# Editing a nanobody against a DUF2218 protein

The target is a DUF2218 domain-containing protein from Hyphomicrobiales, possibly just one domain of it.

Target sequence: MPVSEARIQSEYAQRYVGQLCKHFQHKLPVEYRAGTPTATGHITFEFGSCDLVGEDEILTMRAVAETEDDLRRLEDVLARHLERFAFRDNPPIVWADAA

Starting nanobody: DVQLVESGGGLVQAGGSLRLSCAASGFTLSDVAMYWGRQAPGKGREWVSGIVRDSNQAAYASSVKGRFTISRDNAKNTLYLQMNNLKPEDTALYYCVKGSSGNYISLRGFGPDDYWGQGTQVTVSS

In silico complex, binder last:
């Protein structure tokens, strides 16, 4: 299955995991574990899923889908929602092959 | 209301240079991620380069890295692609592409909601 990963430098990494998870939890299956030093999330979309980890001022989003087209749509959905929450530091988001 | 108009293509000898321009209207170019794509005869669309808003962060396909430079002029709302040391395999219709979201790029390719211009032809003779 195609996989994409974004690693984002932000002092708000744990907060962003929570904001993304809380945004989707009323519409989609979400697993969210708040915490310091590590916050984690898993969001299940109809067309794919995303693991989120906020730790050491790095937000990692790992998206998985069955097709490249679905993966691109998932990348877009996640990045657009993060952009709305990330107005304070506006970190650049770069999606790439998973390491 | 969104428009992307590419120009600057043409016929050039291998080893030569071209500068492509993309005049944008209907949106502020610096508010979004912008890309260049290309399509060679009989092939699919290829992601070439992208630039993230509000930074000098740019990414390039391995086939063009070191030879091509993406840039923008916010005052003119115009995106550029400087192409140096051109090779016959660079022959393609080159497209300016508007990303659907502002502050991200994908090194994995284009999205289904990206907006494409009409393209400008680049032909590199050997």
């Amino acid at each position: 299955m195609p996989v994409s990963e974004a690693r984002i430098q932000s002092e708000y990494a744990q907060r962003y995991v929570g904001q993304l998870c809380k945004h989707f939890q009323h519409k989609l299956p979400v697993e969210y574990r708040a915490g310091t030093p590590t916050a984690t999330g898993h969001i299940t979309f109809e067309f794919g899923s995303c693991d989120l980890v906020g730790e050491d001022e790095i937000l990692t989003m790992r998206a998985v889908a069955e097709t490249e087209d679905d993966l691109r749509r998932l990348e877009d959905v996640l990045a657009r929602h993060l952009e709305r929450f990330a107005f304070r530091d506006n970190p650049p988001i770069v999606w790439a092959d998973a390491a | 209301d969104v428009q992307l108009v590419e120009s600057g293509g043409g016929l050039v000898q291998a080893g030569g240079s071209l500068r492509l321009s993309c005049a944008a209207s209907g949106f502020t170019l610096s508010d979004v991620a912008m890309y260049w794509g290309r399509q060679a005869p009989g092939k699919g669309r290829e992601w070439v380069s992208g630039i993230v808003r509000d930074s000098n962060q740019a990414a390039y396909a391995s086939s063009v890295k070191g030879r091509f430079t993406i840039s923008r002029d916010n005052a003119k709302n115009t995106l550029y692609l400087q192409m140096n040391n051109l090779k016959p395999e660079d022959t393609a219709l080159y497209y300016c592409v508007k990303g659907s979201s502002g502050n991200y790029i994908s090194l994995r390719g284009f999205g289904p909601d990206d907006y494409w211009g009409q393209g400008t032809q680049v032909t590199v003779s050997s």

The starting nanobody meets a charged helix (target Glu68 to Glu83) and a neighbouring strand (target Ile93 to Ala96), mainly through its CDR3 loop. All structures and binding outcomes here are computed, not measured. Numbering is sequential along each chain, without an antibody scheme. Edited residues are the binder's, their partners are the target's, and each mutant is built on the incumbent, the best design so far.

## Tyr104Asp/Gly109Arg

Tyr104 hydrogen-bonds to target Asp76 and rests against Ala79, Ile93 and Trp95; Gly109's backbone bonds to Arg72. Does this mutant bind better or worse?

Prediction: Far worse, with no reliable pose. Charge repulsion is plausible, since the new Asp would lie near target Asp76 and the new Arg near Arg72.

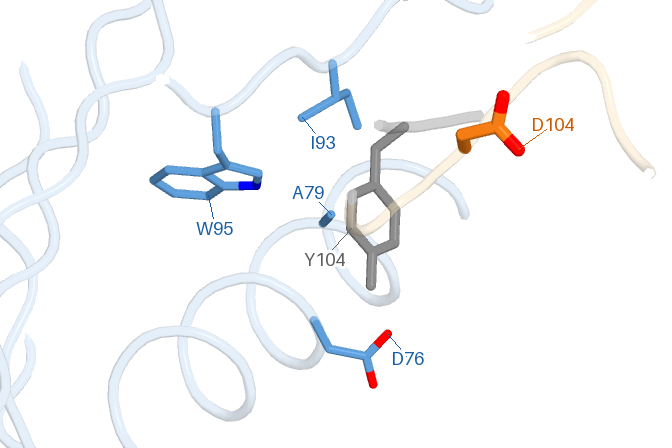
Tyr104Asp beside target Asp76, Ala79, Ile93 and Trp95, with the old side chain gray, the new orange and the target blue. Only one of the repeated predictions is pictured each time, with dashes for its possible hydrogen bonds; the description keeps to bonds found in a majority of the models.

## Ser100Val/Gly102Met/Ile105Leu/Ser106Leu

Ser100 and Ser106 hydrogen-bond to target Asp76 and Glu75, Gly102 grazes Glu83, and Ile105 pairs backbones with Ile93 and Trp95. Do these edits compromise recognition?

Prediction: Yes, severely; no convincing complex forms. Hydrophobic replacements for both serines probably leave the target's acids short of partners.

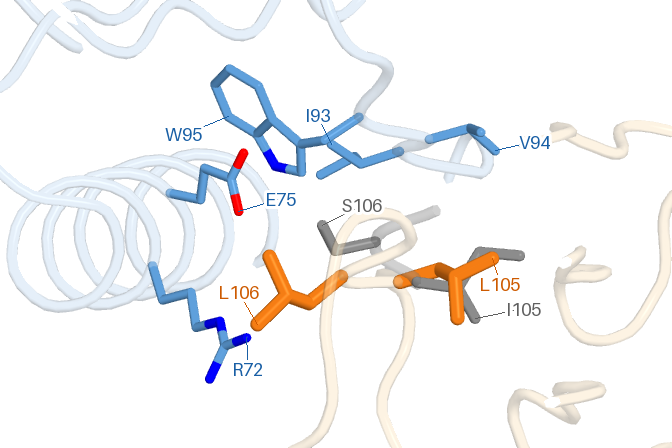
Ile105Leu/Ser106Leu near target Arg72, Glu75 and Ile93 to Trp95.

## Ser101Thr/Tyr104Ser

Ser101 touches target Arg80 and bonds to Glu83, while Tyr104 spans helix and strand, from Asp76 to Trp95. Would this give a better binder?

Prediction: Yes, a far better one, and both edits are kept. Thr101 only brushes Arg80, Ser104 touches Ile93, and binder Pro112 reaches Asp69. The contacts hardly explain the gain; perhaps losing the ring lets the loop settle.

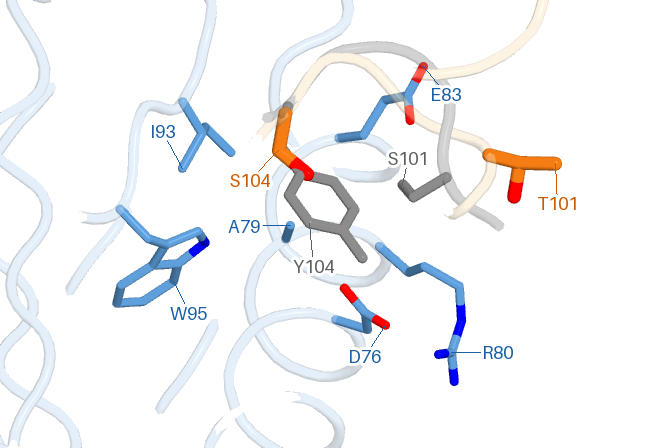
Ser101Thr/Tyr104Ser among target Asp76, Arg80, Glu83, Ile93 and Trp95.

## Ser104Thr/Arg108Tyr

Ser104 touches target Ile93. Arg108 forms salt bridges with Glu68 and Asp97 and bonds to Val3's backbone. What do these edits do to binding?

Prediction: They greatly impair it, leaving no dependable pose. Tyrosine cannot form those salt bridges, a likely cost, though Thr104 may contribute.

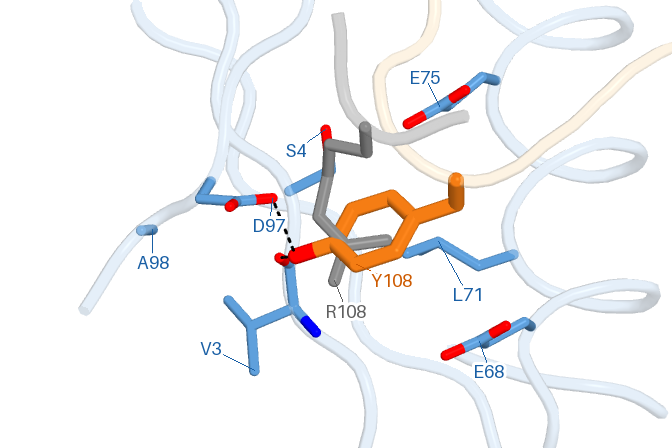
Arg108Tyr near target Val3, Ser4, Glu68 and Asp97.

## Gln57Ile/Ser100Pro/Asn103Val/Gly111Arg

Gln57, in CDR2, skims target Pro92 and Val94, and Gly111 skims Arg72. Ser100 bonds to Asp76, and Asn103 to the Asn90 and Ile93 backbones. What follows for binding?

Prediction: It becomes much weaker. Ile57 meets Pro92 and Arg111 bridges to Asp76, but Pro100 disengages, Val103 loses the Asn90 bond, and binder Pro112 leaves the helix. These losses seem to outweigh the gains.

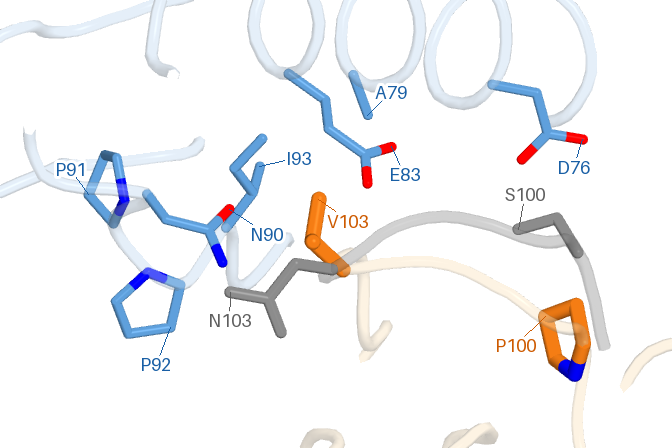
Ser100Pro/Asn103Val near target Asp76, Glu83 and Asn90 to Ile93.

## Gln57Val/Ser100Thr

Gln57 is again at the fringe of target Pro92 and Val94, and Ser100 bonds to Asp76. How does this mutant fare against the incumbent?

Prediction: It fares better and takes over. Val57 rests on Pro92, Thr100 keeps the Asp76 bond, and binder Asn103 and Ser104 gain bonds to Pro91's backbone and Trp95. Adding nonpolar contact while retaining the hydroxyl may be what helps.

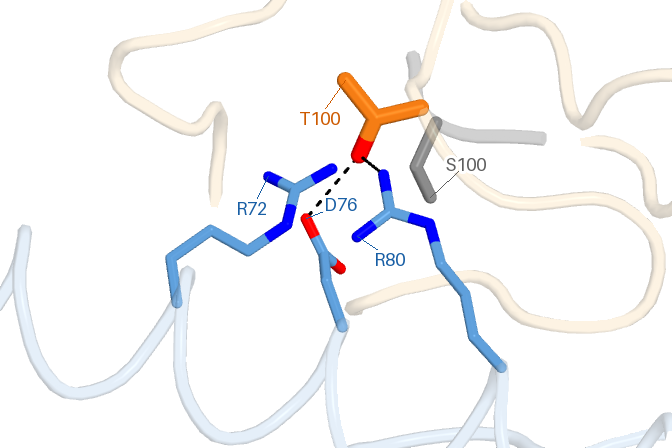
Ser100Thr beside target Arg72, Asp76 and Arg80.

## Thr101Gly/Arg108Asp

Thr101 lies against target Asp76, and Arg108 bridges to Glu68 and Asp97. Is binding better or worse?

Prediction: Far worse. Gly101 bonds to Asp76 through its backbone, but Asp108 puts negative charge beside Asp97. Trading attraction for repulsion is the likely problem.

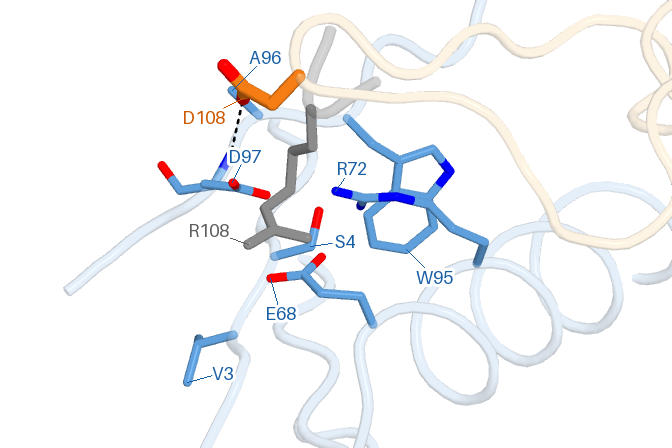
Arg108Asp near target Val3, Ser4, Glu68 and Asp97.

## Thr100Pro/Ser106Gln/Gly109Ala/Asp114Ser

Thr100 and Ser106 bond to target Asp76 and Glu75. Arg72 is held by Gly109's backbone and a salt bridge from Asp114. Is recognition compromised?

Prediction: Yes, badly, and no trustworthy pose emerges. Disturbing several polar links at once probably loosens the hold on the helix.

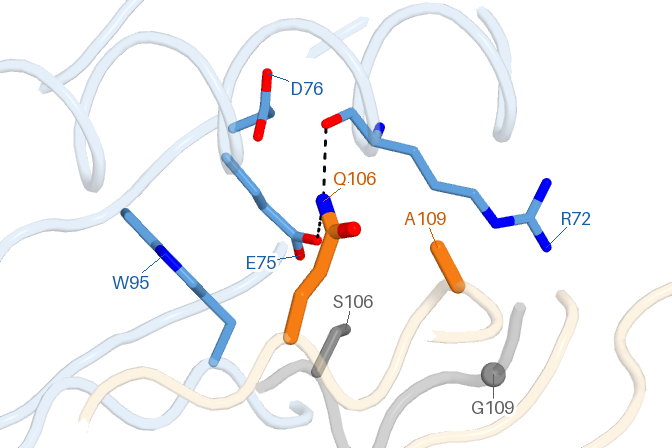
Ser106Gln/Gly109Ala near target Arg72, Glu75, Asp76 and Trp95.

## Tyr35Leu/Arg53Ser/Thr100Gly/Leu107Tyr

Tyr35, in CDR1, bonds to target Arg72; Arg53, in CDR2, grazes Glu83 and Asn90. Thr100 bonds to Asp76, and Leu107 covers Val94 and Ala96. Would this be a better binder?

Prediction: No, a far worse one. Tyr107 preserves the strand contacts, but the other three positions make no lasting contact, suggesting that the lost helix bonds matter.

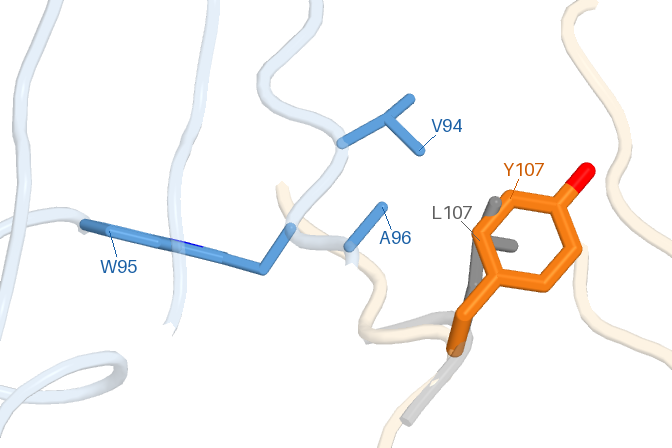
Leu107Tyr against target Val94, Trp95 and Ala96.

## Val32Tyr/Ser55Gly/Gly102Ala/Gly111Ser

Val32 (CDR1) and Ser55 (CDR2) have no stable target contact, while Gly102 and Gly111 just reach Glu83 and Arg72. What do these edits do to binding?

Prediction: They enhance it, and all four carry forward. Positions 32 and 55 remain unengaged, Ala102's backbone bonds to Glu83, and Ser111 leans on Arg72. Binder Arg108 adds a salt bridge to Glu75, although Tyr35 loses Arg72. Replacing two glycines may steady CDR3, but no single edit can be credited.

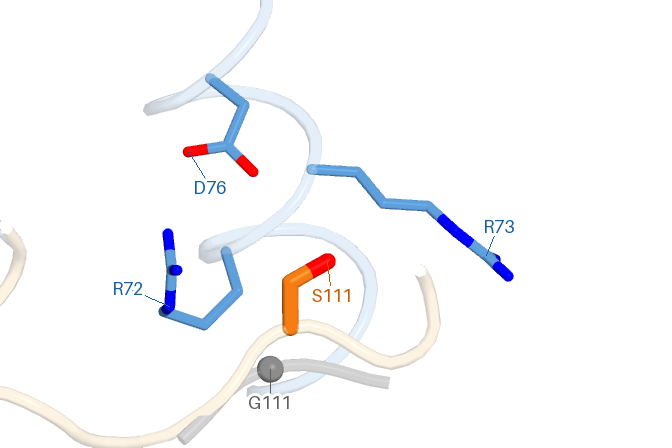
Gly111Ser beside target Arg72, Arg73 and Asp76.

## Ser104Leu/Leu107Ile

Ser104 now hydrogen-bonds with target Glu83, Ile93 and Trp95, and Leu107 covers Val94 and Ala96. What is the consequence for binding?

Prediction: It weakens greatly. Leu104 touches Ala79 and Trp95 without those bonds, Ile107 loses Val94, and binder Thr100 releases Asp76 and Arg80. Bulk at 104 may push the loop off the helix.

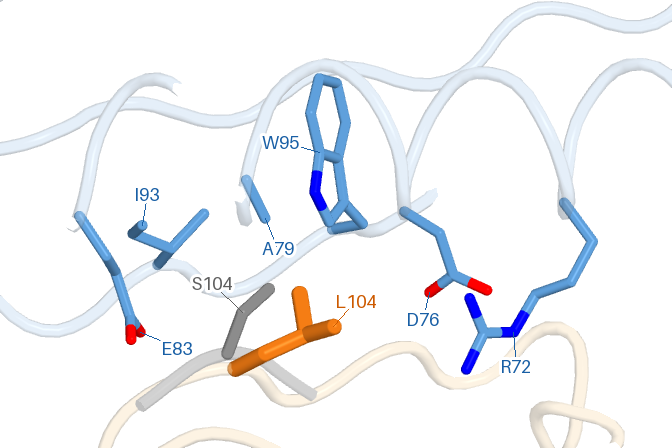
Ser104Leu among target Asp76, Ala79, Glu83, Ile93 and Trp95.

## Thr100Leu/Arg108His

Thr100 bonds to target Asp76 and Arg80; Arg108 bridges to Glu68, Glu75 and Asp97. How does this mutant compare with the incumbent?

Prediction: It fares worse. Leu100 touches Asp76 without bonding. His108 bonds to Ser4 and Ala96's backbone, but, being shorter and mostly neutral, probably cannot make up for the lost salt bridges.

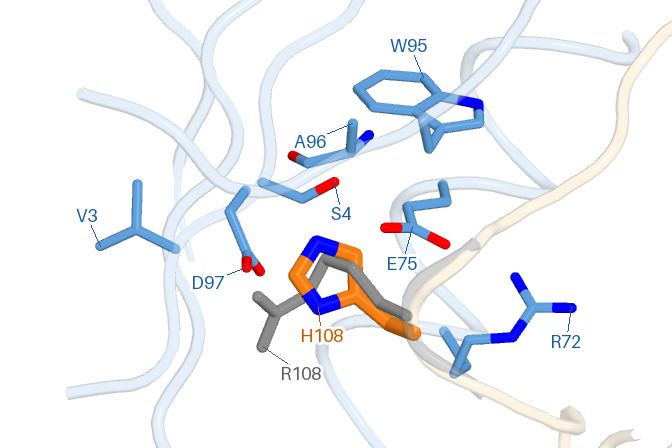
Arg108His near target Ser4, Glu75, Ala96 and Asp97.

## Asn103Lys/Ile105Val/Gly109Ala/Phe110Tyr

Asn103 bonds with target Glu83, Asn90, Pro91 and Ile93, and Ile105 pairs with the strand. Gly109 bonds to Arg72, which Phe110 grazes. Better or worse binding?

Prediction: Far worse, in a shifted pose. Val105 keeps the pairing and Ala109 touches Arg72, but Tyr110 disengages and Lys103 retains only a bond to Asn90's backbone. Losing asparagine's network may unseat the loop.

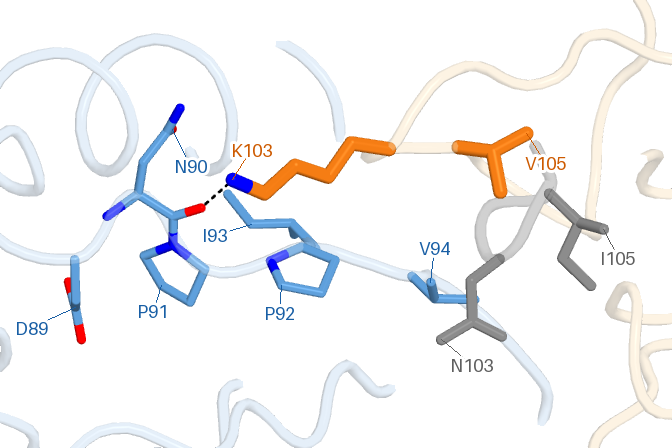
Asn103Lys/Ile105Val near target Asn90 to Val94, with the old binder laid onto the new pose.

## Thr101Tyr/Ser111Tyr

Thr101 and Ser111 sit against target Asp76 and Arg72, respectively. Does recognition suffer?

Prediction: Yes, greatly. Tyr101 spreads over Arg72, Arg73 and Asp76, and Tyr111 over Glu68 and Arg72, yet binder Thr100 loses both hydrogen bonds. The rings appear to crowd out polar contacts.

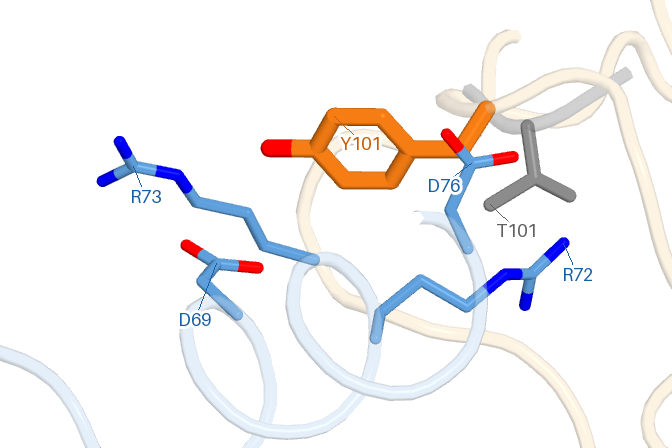
Thr101Tyr near target Arg72, Arg73 and Asp76, with the old binder laid onto the new pose.

## Thr100Phe/Ala102Lys/Asn103Leu/Arg108Gln

Thr100 holds target Asp76 and Arg80, Ala102 bonds to Glu83, Asn103 grips the stretch from Asn90 to Ile93, and Arg108 bridges the acidic patch. Would this make a better binder?

Prediction: No, a much worse one, without a credible pose. Removing a hydroxyl, an amide and a positive charge together probably costs too many anchors.

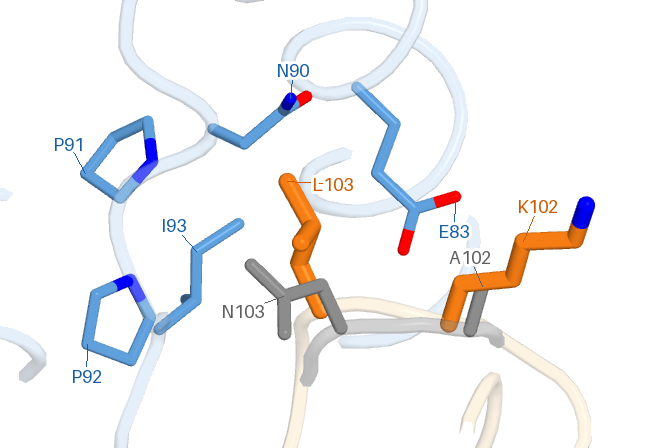
Ala102Lys/Asn103Leu near target Glu83 and Asn90 to Ile93.

## Gly109Arg/Phe110Ile/Ser111Lys/Pro112Met

Gly109, Ser111 and, faintly, Phe110 meet target Arg72, while Pro112 lies on Asp69 and Arg73. How do these edits affect binding?

Prediction: They impair it sharply. Arg109 merely brushes Arg72 and the other three lose steady contact. The target's arginines may repel the added positive charges, and the loop may need glycine and proline for its shape.

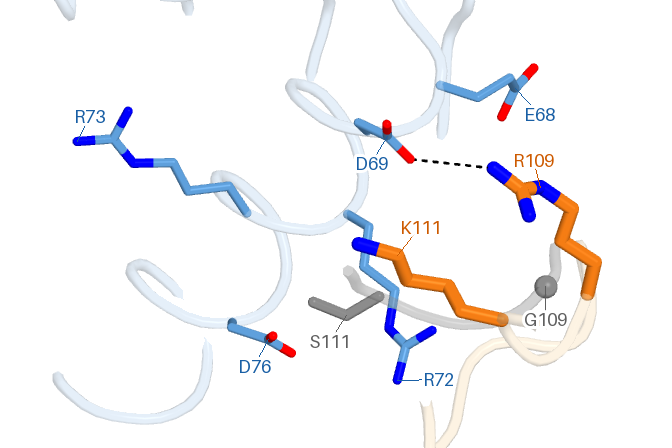
Gly109Arg/Ser111Lys near target Asp69, Arg72, Arg73 and Asp76.

## Ser104Lys/Ser106Gln/Leu107Gly/Phe110Gln

Ser104 links target Glu83 to the strand, Ser106 bonds to Glu75, Leu107 covers Val94 and Ala96, and Phe110 skims Arg72. What happens to binding?

Prediction: It becomes far weaker. Lys104 bridges to Glu75 and Asp76, but the other new residues make only glancing contact, and binder Arg108 loses Val3, Ser4 and Glu75. The new salt bridges apparently cannot offset a loosened strand.

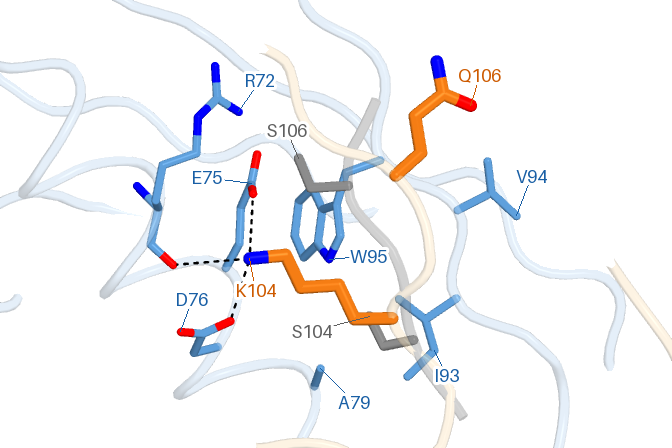
Ser104Lys/Ser106Gln near target Arg72, Glu75, Asp76 and Trp95.

## What this target wants

The best design carries Val32Tyr/Ser55Gly/Gln57Val/Ser100Thr/Ser101Thr/Gly102Ala/Tyr104Ser/Gly111Ser. It is predicted to bind far better than the start, with a confidently modelled interface.

Final sequence: DVQLVESGGGLVQAGGSLRLSCAASGFTLSDYAMYWGRQAPGKGREWVSGIVRDGNVAAYASSVKGRFTISRDNAKNTLYLQMNNLKPEDTALYYCVKGTTANSISLRGFSPDDYWGQGTQVTVSS

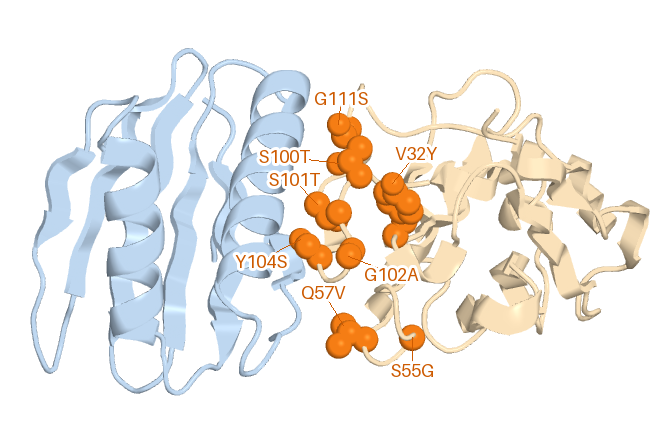
The final complex, target pale blue and binder pale orange, with side chains that differ from the start as orange spheres.

Every mutant combines edits, so preferences at single positions are inferences. The predictions favor a CDR3 that pairs its backbone with target Ile93 and Trp95 through binder positions 103, 105 and 107, with nonpolar side chains covering Val94 and Ala96. Binder Asn103 supplies an amide for the target loop at Asn90, and Arg108 a long positive side chain for Glu68, Glu75 and Asp97.

Along the helix, they favor small hydroxyl residues at binder positions 100, 101, 104, 106 and 111. Binder Gly109, Pro112, Asp113 and Asp114 complete the fit around target Arg72 and Arg73. They disfavor losing the hydroxyl at 100, adding bulk at 101, 104 or 111, replacing Asn103 or Arg108, and adding positive charge beside the target's arginines.